Engineer: What is the target, and where does the binder sit?

Analyst: It is the probable chemoreceptor glutamine deamidase CheD. The site is mostly loops, with exposed methionines and phenylalanines. All structures and binding effects here are computed estimates that experiments would have to confirm.

Engineer: The target sequence is MSEIRYVRKPEKMKTMGLGSCVGVVVYHQSSGIAGMAHIMLPDSALSRVRPFSPGKYADTAVPELIHVLSDLHGLPLNGLKAKMAGGAEMFKSFSNAQAGSIGKRNVDAVHRQLNQFGIPVVAEDTGDSYGRTIEFDPESGTLMIQTILHGKLLI

The starting 90-residue minibinder is DDFFYISEEDLRRLKKRFKSSDDKKEVLFEAFKKYAKAFDFDVNDFRDLVDDVDDDDLARMYNDNLPFEGFSSRFSSLFSIFIDRILRRR

Modelled complex:
């Protein structure tokens, strides 16, 4: 199964280990249905190996999230919203790479994909240099972000 | 097994091995090789990427007082960095 998860209220979804990875949630508030992907890489076209898990690439996971919510759950596209977190730069020894930060590239790629579908990002906590754990509550629409050094944030 | 999938249970086992090992770079090398097995790349390039992890970054991965979250986010970042670098070389 892909790295994409789906829940209905009152169940919540959690993913941990967000360093340079981006956790993206697409949800429909009134129905309490949501999907979440844990994005590791921005672009599946860089791989010469056929993607084994489309849920790990921004350009395959975001379309799949939206397809499942809109087509299989019958949710109108204009009722979908997104929240996202992660995309940190965790390692100094790799911070000067000519390709730029993988975390920032992941954030930018998720934004591009959501924008192509007209899905607004209504809240985000991305970048910086610290790890995040997130939990999404589809009943409230709240994304809880937990960090070791910077406490808990609700968005 | 999913080539990009690392379960929480696998990460907890890896953290334990990383904590107890006298050769932490070898633990990283074996883990990266195991979880990236679908990629066609030179083993020497893969070893070289692990060897480039400096002592400060390696120490940042290990801390008896940090919760598992700290290890998991650091490992997943490094895994993504290495995969991205190898993929971009091709």
């Amino acid at each position: 199964m892909s790295e994409i998860r789906y829940v209905r209220k009152p169940e919540k979804m959690k993913t941990m280990g967000l360093g340079s990875c981006v956790g993206v949630v697409v949800y429909h508030q009134s129905s309490g249905i949501a999907g979440m992907a844990h994005i590791m890489l921005p672009d599946s076209a860089l791989s010469r190996v056929r993607p084994f898990s489309p849920g790990k690439y921004a350009d395959t996971a975001v379309p799949e999230l939206i397809h499942v919510l809109s087509d299989l759950h019958g949710l109108p596209l204009n009722g979908l919203k997104a929240k996202m977190a992660g995309g940190a730069e965790m390692f100094k020894s790799f911070s000067n790479a000519q390709a730029g930060s993988i975390g920032k590239r992941n954030v930018d790629a998720v934004h591009r994909q959501l924008n192509q579908f007209g899905i607004p990002v209504v809240a985000e906590d991305t970048g910086d240099s610290y790890g995040r754990t997130i939990e999404f509550d589809p009943e409230s629409g709240t994304l809880m972000i937990q960090t070791i050094l910077h406490g808990k944030l609700l968005i | 097994d999913d080539f990009f999938y690392i379960s929480e249970e696998d990460l907890r086992r890896l953290k334990k091995r990383f904590k107890s090992s006298d050769d932490k770079k070898e633990v990283l090398f074996e883990a990266f090789k195991k979880y990236a097995k679908a990629f066609d790349f030179d083993v020497n390039d893969f070893r070289d990427l692990v060897d480039d992890v400096d002592d400060d970054d390696l120490a940042r991965m290990y801390n008896d007082n940090l919760p598992f979250e700290g290890f998991s986010s650091r490992f997943s970042s490094l895994f993504s960095i290495f995969i991205d670098r190898i993929l971009r070389r091709r």

The first mutant changes binder helix 5: S to A at position 72 and F to L at position 82. What happens?

Analyst: It is predicted to bind more tightly and becomes the current lead. A72 grazes target M16 and G17 as serine does, and L82 keeps phenylalanine's contact with target F94. Those contacts explain little, though alanine generally favors helices.

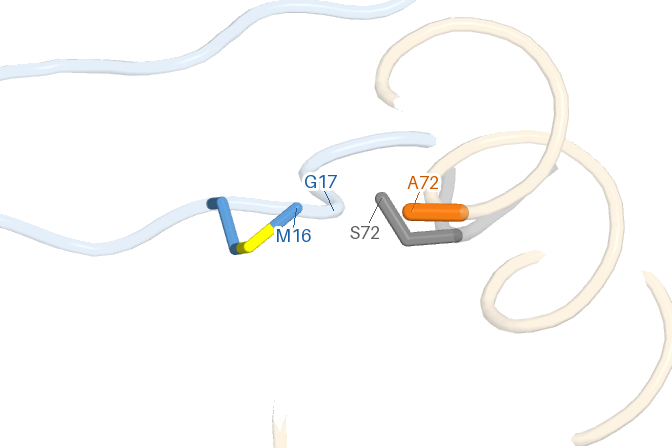
S to A at position 72 near target M16 and G17, with the old side chain gray, the new orange and target residues blue. These views use one predicted model apiece and draw its polar contacts as dashes; the text follows the consensus of the predictions, so the two can differ.

Engineer: Keeping those, what about S to A at position 73 and R to Y at position 74?

Analyst: Tighter binding is predicted, so both join the current lead. A73 stays against target G17 but leaves G131. Y74 inherits arginine's contacts with target M90 and F91, greasy residues that plausibly prefer a ring to a charge. Neither mutation is isolated.

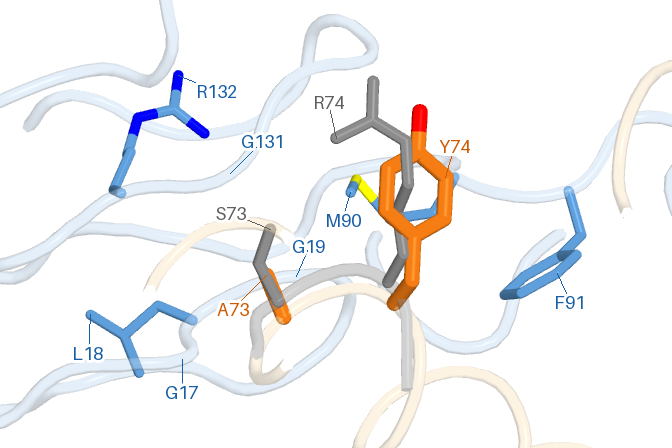
S to A at position 73 and R to Y at position 74, by target G17, M90 and F91.

Engineer: And F to W at position 4 with L to K at position 66, both in loops?

Analyst: The pair is predicted to be harmful. W4 reaches target M40, where phenylalanine has no steady contact in the current lead. However, K66 gives up leucine's light touch on target I148, and binder F39 and F41 leave target P51, which may outweigh that gain.

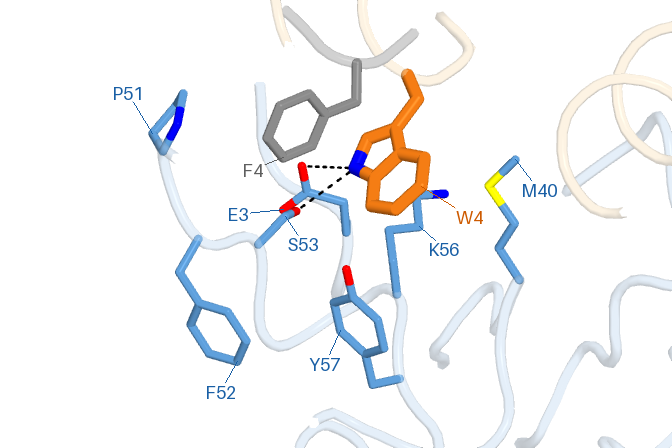
F to W at position 4, with target M40, P51 and F52.

Engineer: How about F to N at position 39, F to V at position 68 and G to Y at position 70?

Analyst: This mutant is predicted to bind more weakly. Y70 rests on target I148, which glycine only brushes. But losing the rings at 39 in helix 2 and 68 in helix 5 removes contacts with target P51 and M16, probably sacrificing useful nonpolar burial.

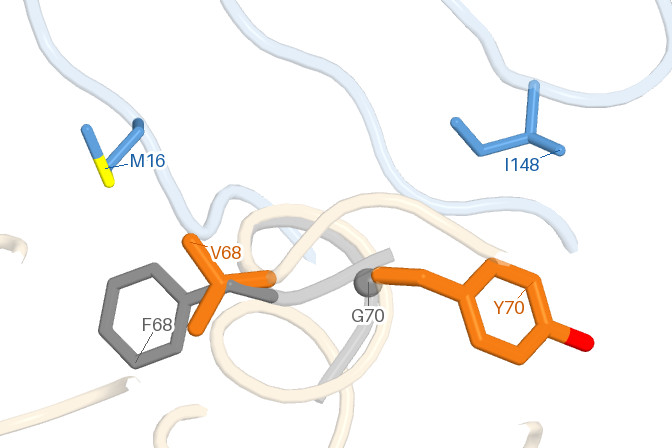
G to Y at position 70 and F to V at position 68, near target I148 and M16.

Engineer: What of F to I at position 3, F to G at position 4 and F to L at position 79?

Analyst: Together they are predicted to be helpful, and the current lead takes all three. Neither loop phenylalanine holds a steady contact, whereas I3 lies against target P51 and F52 and forms a backbone hydrogen bond with P51. Flexible G4 may permit that approach. In helix 5, L79 keeps target M40 but lets go of F52.

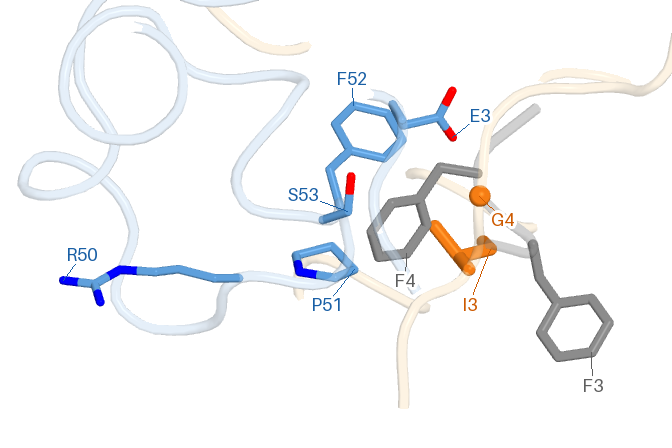
F to G at position 4 and F to I at position 3, beside target P51 and F52.

Engineer: From there, E to R at position 8, A to D at position 38 and S to A at position 80?

Analyst: Binding is predicted to be weaker. R8 in helix 1 largely withdraws from target M16. D38 in helix 2 trades contact with target P51 for a salt bridge to K56. A80 in helix 5 touches target M40 but lacks the hydroxyl that bonds to its backbone. Any of these could contribute.

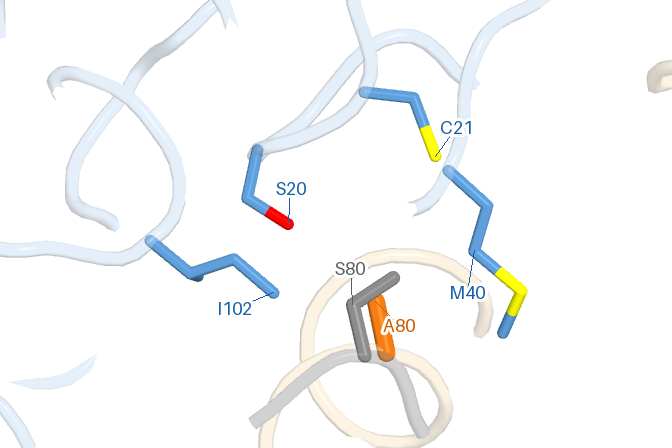
S to A at position 80, near target S20 and M40.

Engineer: Suppose A to D at position 38 comes with R to Q at position 90 instead?

Analyst: That mutant is predicted to bind far more weakly. Terminal Q90 touches target R48 without arginine's like charge, and D38 again pairs with target K56. Yet binder residues 3, 38 and 39 all lose target P51, suggesting the salt bridge poorly replaces that nonpolar cluster.

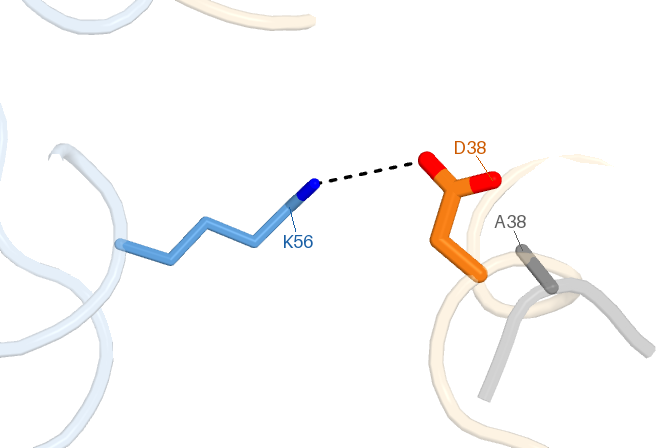
A to D at position 38 with target K56, the old binder laid onto the new pose.

Engineer: In helix 5, what about S to N at position 76, I to V at position 83 and I to V at position 86?

Analyst: These are predicted to be harmful. N76 preserves serine's hydrogen bond to the target G17 backbone, and position 86 has no steady contact either way. The shorter V83 keeps target L41 but loses F52. Asparagine and valine also tend to weaken helices.

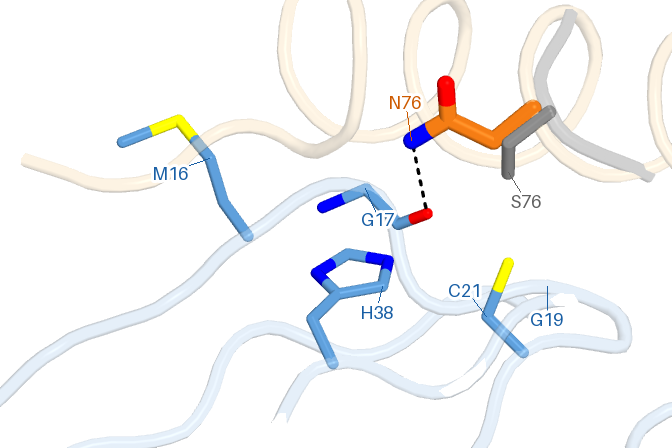
S to N at position 76, near target G17 and G19.

Engineer: And A to F at position 38, A to E at position 73 and R to E at position 85?

Analyst: Much weaker binding is predicted. F38 swaps contact with target P51 for a backbone hydrogen bond to V49. E73 extends beyond target G17 and M90 to bond with the R132 backbone, and E85 in helix 5 moves onto target F94. Larger residues at 38 and 73 may force a poorer fit despite the added contacts.

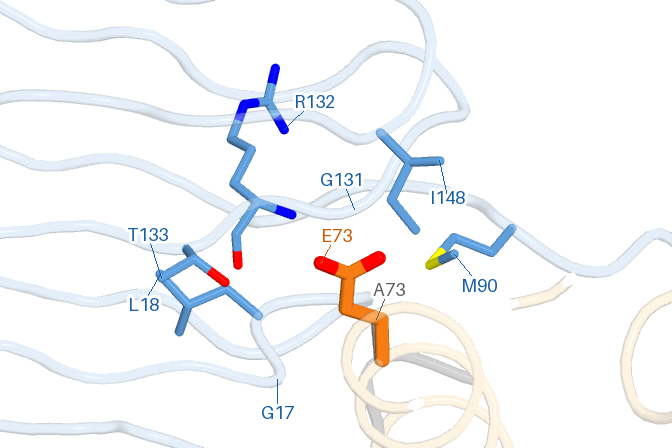
A to E at position 73, among target G17, M90 and R132.

Engineer: What follows from M to K at position 61 and L to V at position 66?

Analyst: The pair is predicted to be very harmful. K61 in helix 4 retains methionine's contact with target F91 and bonds to the M90 backbone, but putting a charge in this greasy patch is probably costly. V66 loses the faint contact with target I148.

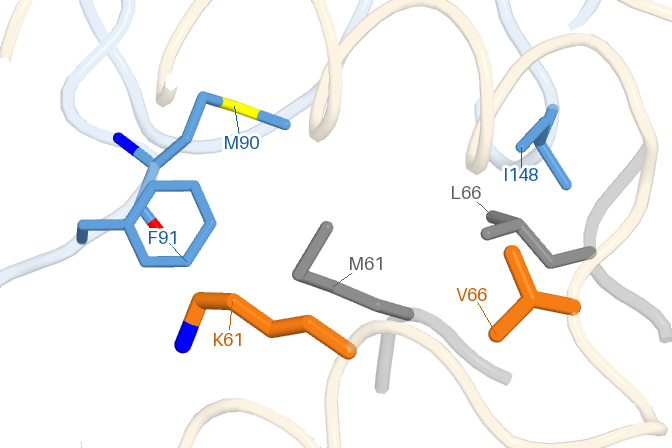
M to K at position 61 and L to V at position 66, with target M90, F91 and I148.

Engineer: How do S to Y at position 77 and I to V at position 81 fare?

Analyst: They are predicted to weaken binding greatly. In helix 5, Y77 gains hydrogen bonds to target E89 and F91 but loses serine's bond to the S20 backbone. V81 keeps target F94 and loses F91. Tyrosine may be too bulky here, since the distant contacts with target P51 also go.

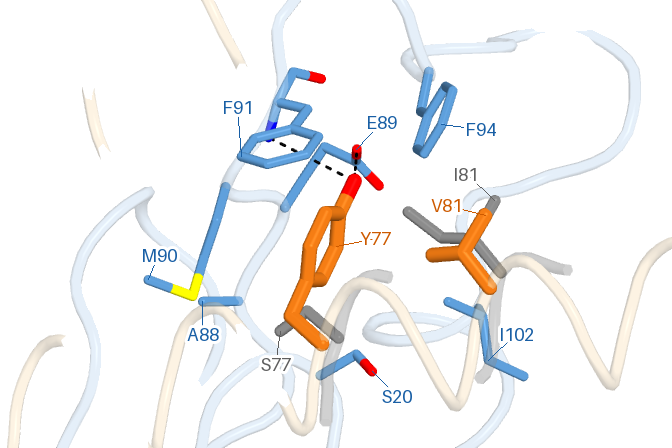
S to Y at position 77 and I to V at position 81, among target S20, E89, F91 and F94.

Engineer: And I to D at position 3, D to G at position 40 and Y to L at position 74?

Analyst: This mutant is predicted to bind much more weakly. D3 abandons target P51 and F52, bonding with K56 but approaching the like-charged E3, a likely penalty. Loop position 40 still only skims target R48 and V49. L74 retains target M90 and F91, though without a ring.

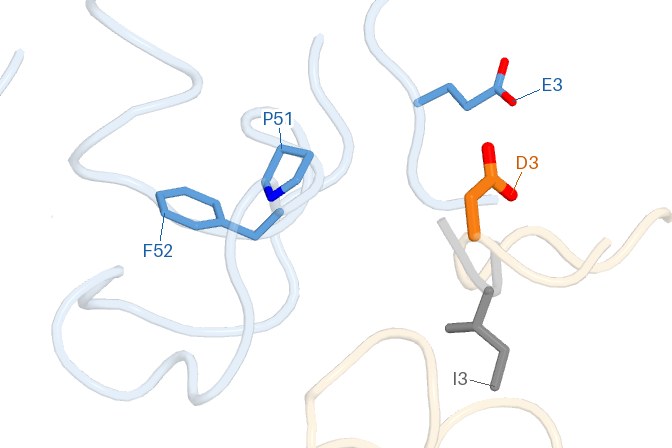
I to D at position 3, with target E3, P51 and F52.

Engineer: What about V to I at position 53 with S to A at position 80?

Analyst: Weaker binding is predicted. Loop residue I53 contacts target F94 just as valine does. A80 again loses the hydrogen bond to the target M40 backbone, making it the likelier cause.

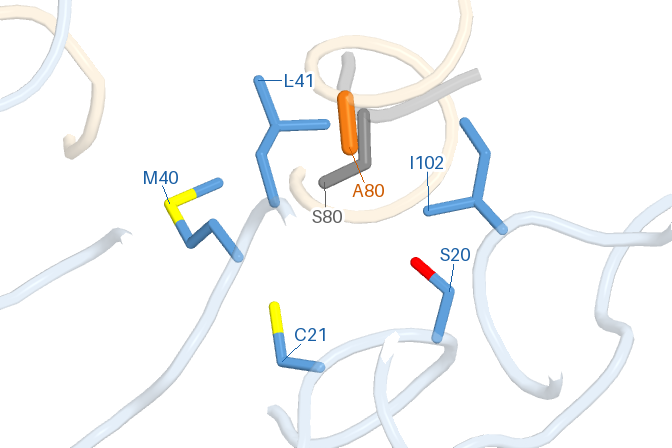
S to A at position 80, amid target S20, M40, L41 and I102.

Engineer: And Y to V at position 74 with R to E at position 90?

Analyst: The combination is predicted to be strongly harmful. V74 keeps target F91 but loses M90, probably because it is too short. E90 forms no steady contact, so reversing the charge near target R48 yields no salt bridge.

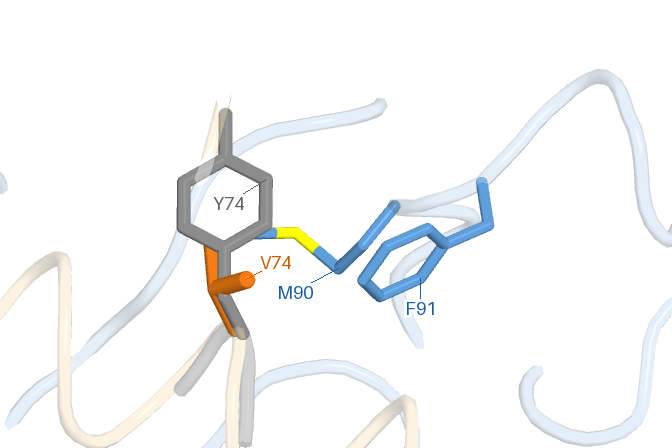
Y to V at position 74, by target M90 and F91.

Engineer: How about D to H at position 54, Y to I at position 74 and L to Q at position 78?

Analyst: Far weaker binding is predicted, and the placement is too uncertain to describe new contacts. In the current lead, loop residue D54 bonds to target S93, Y74 covers target M90 and F91, and L78 covers F91 and F94. Shrinking one nonpolar contact and making another polar could undermine that patch.

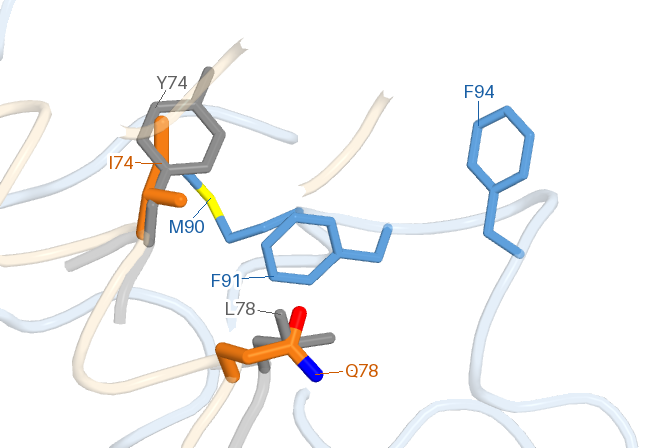
Y to I at position 74 and L to Q at position 78, with target M90, F91 and F94.

Engineer: What happens with Y to E at position 5, A to S at position 73 and S to Y at position 80?

Analyst: The mutant is predicted to bind more weakly. Loop residue E5 leaves target M40 for M1 and S2, while S73 adds a bond to the target L18 backbone. Y80 lies on target M40 and L41 without serine's hydrogen bond. Binder S76 and S77 lose their bonds too, suggesting the large ring displaces helix 5.

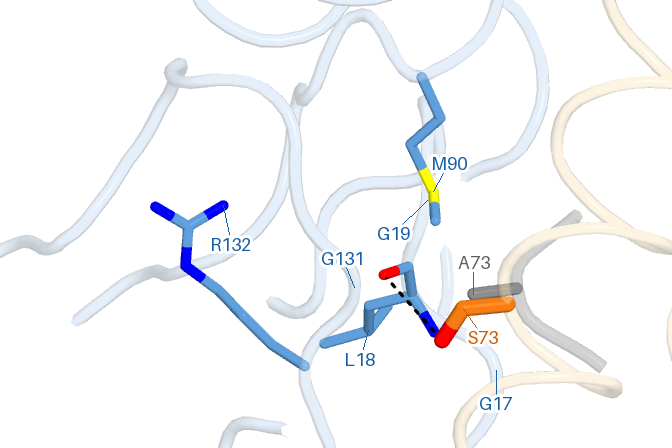
A to S at position 73, near target G17, L18 and M90.

Engineer: And R to H at position 60 with R to Q at position 90?

Analyst: They are predicted to be harmless, with no clear gain, so the current lead stands. R60 in helix 4 only grazes target M90 and K92, R90 sits near the like-charged target R48, and neither replacement makes steady contact. This points to D38 as the likelier problem in the earlier mutant containing Q90.

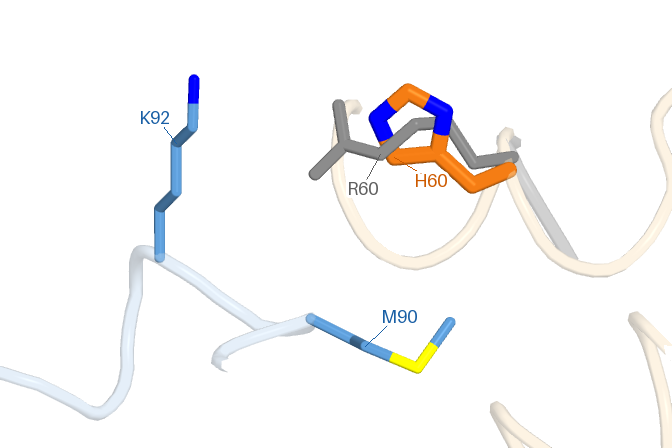
R to H at position 60, near target M90 and K92.

Engineer: What about G to E at position 4 with V to I at position 53?

Analyst: Predicted binding is about the same, and neither is kept. E4 loses only glycine's slight contact with target P51 and F52, so glycine appears dispensable. I53 again stays on target F94, strengthening the inference that alanine at 80 is the harmful partner in their earlier pairing.

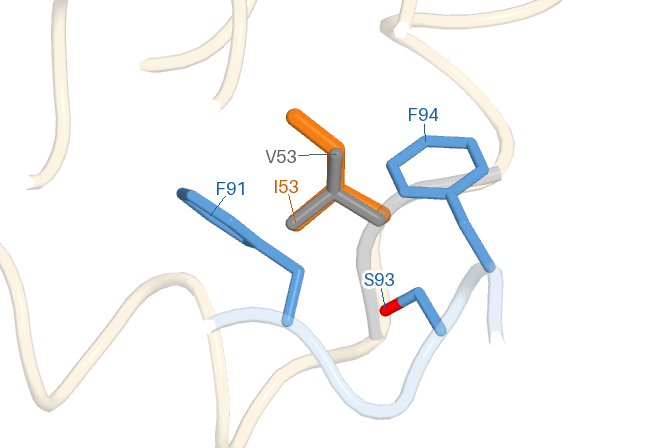
V to I at position 53, by target F94.

Engineer: Which design is best overall?

Analyst: The current lead, carrying I3, G4, A72, A73, Y74, L79 and L82. It is predicted to bind far more tightly than the start, with a confidently modelled interface.

Its sequence is DDIGYISEEDLRRLKKRFKSSDDKKEVLFEAFKKYAKAFDFDVNDFRDLVDDVDDDDLARMYNDNLPFEGFAAYFSSLLSILIDRILRRR

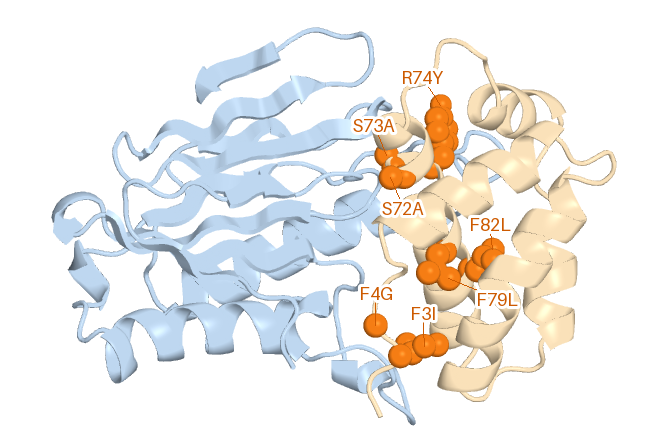
The whole final complex, target pale blue and binder pale orange, with side chains that differ from the start as orange spheres.

Engineer: So what does this target want from a binder?

Analyst: The predictions favor nonpolar cover over two patches. Target M90, F91 and F94 take binder V53, M61, Y74, L78 and I81, with an aromatic apparently preferred at 74. Target P51 and F52 take binder I3, Y35, A38, F39 and I83. Binder F68 also covers target M16, and binder D84 pairs with target R105.

Along helix 5, they favor small residues: alanine at 73, and serines at 76, 77 and 80 bonding to the backbones of target G17, S20 and M40. Positions 4, 60 and 90 tolerate some substitutions.

Although the mutations come in groups, the pattern argues against charges at 3, 38 or 61, bulk at 73, 77 or 80, and trimming the nonpolar contacts. A new hydrogen bond or salt bridge is not predicted to repay the loss of the surrounding fit.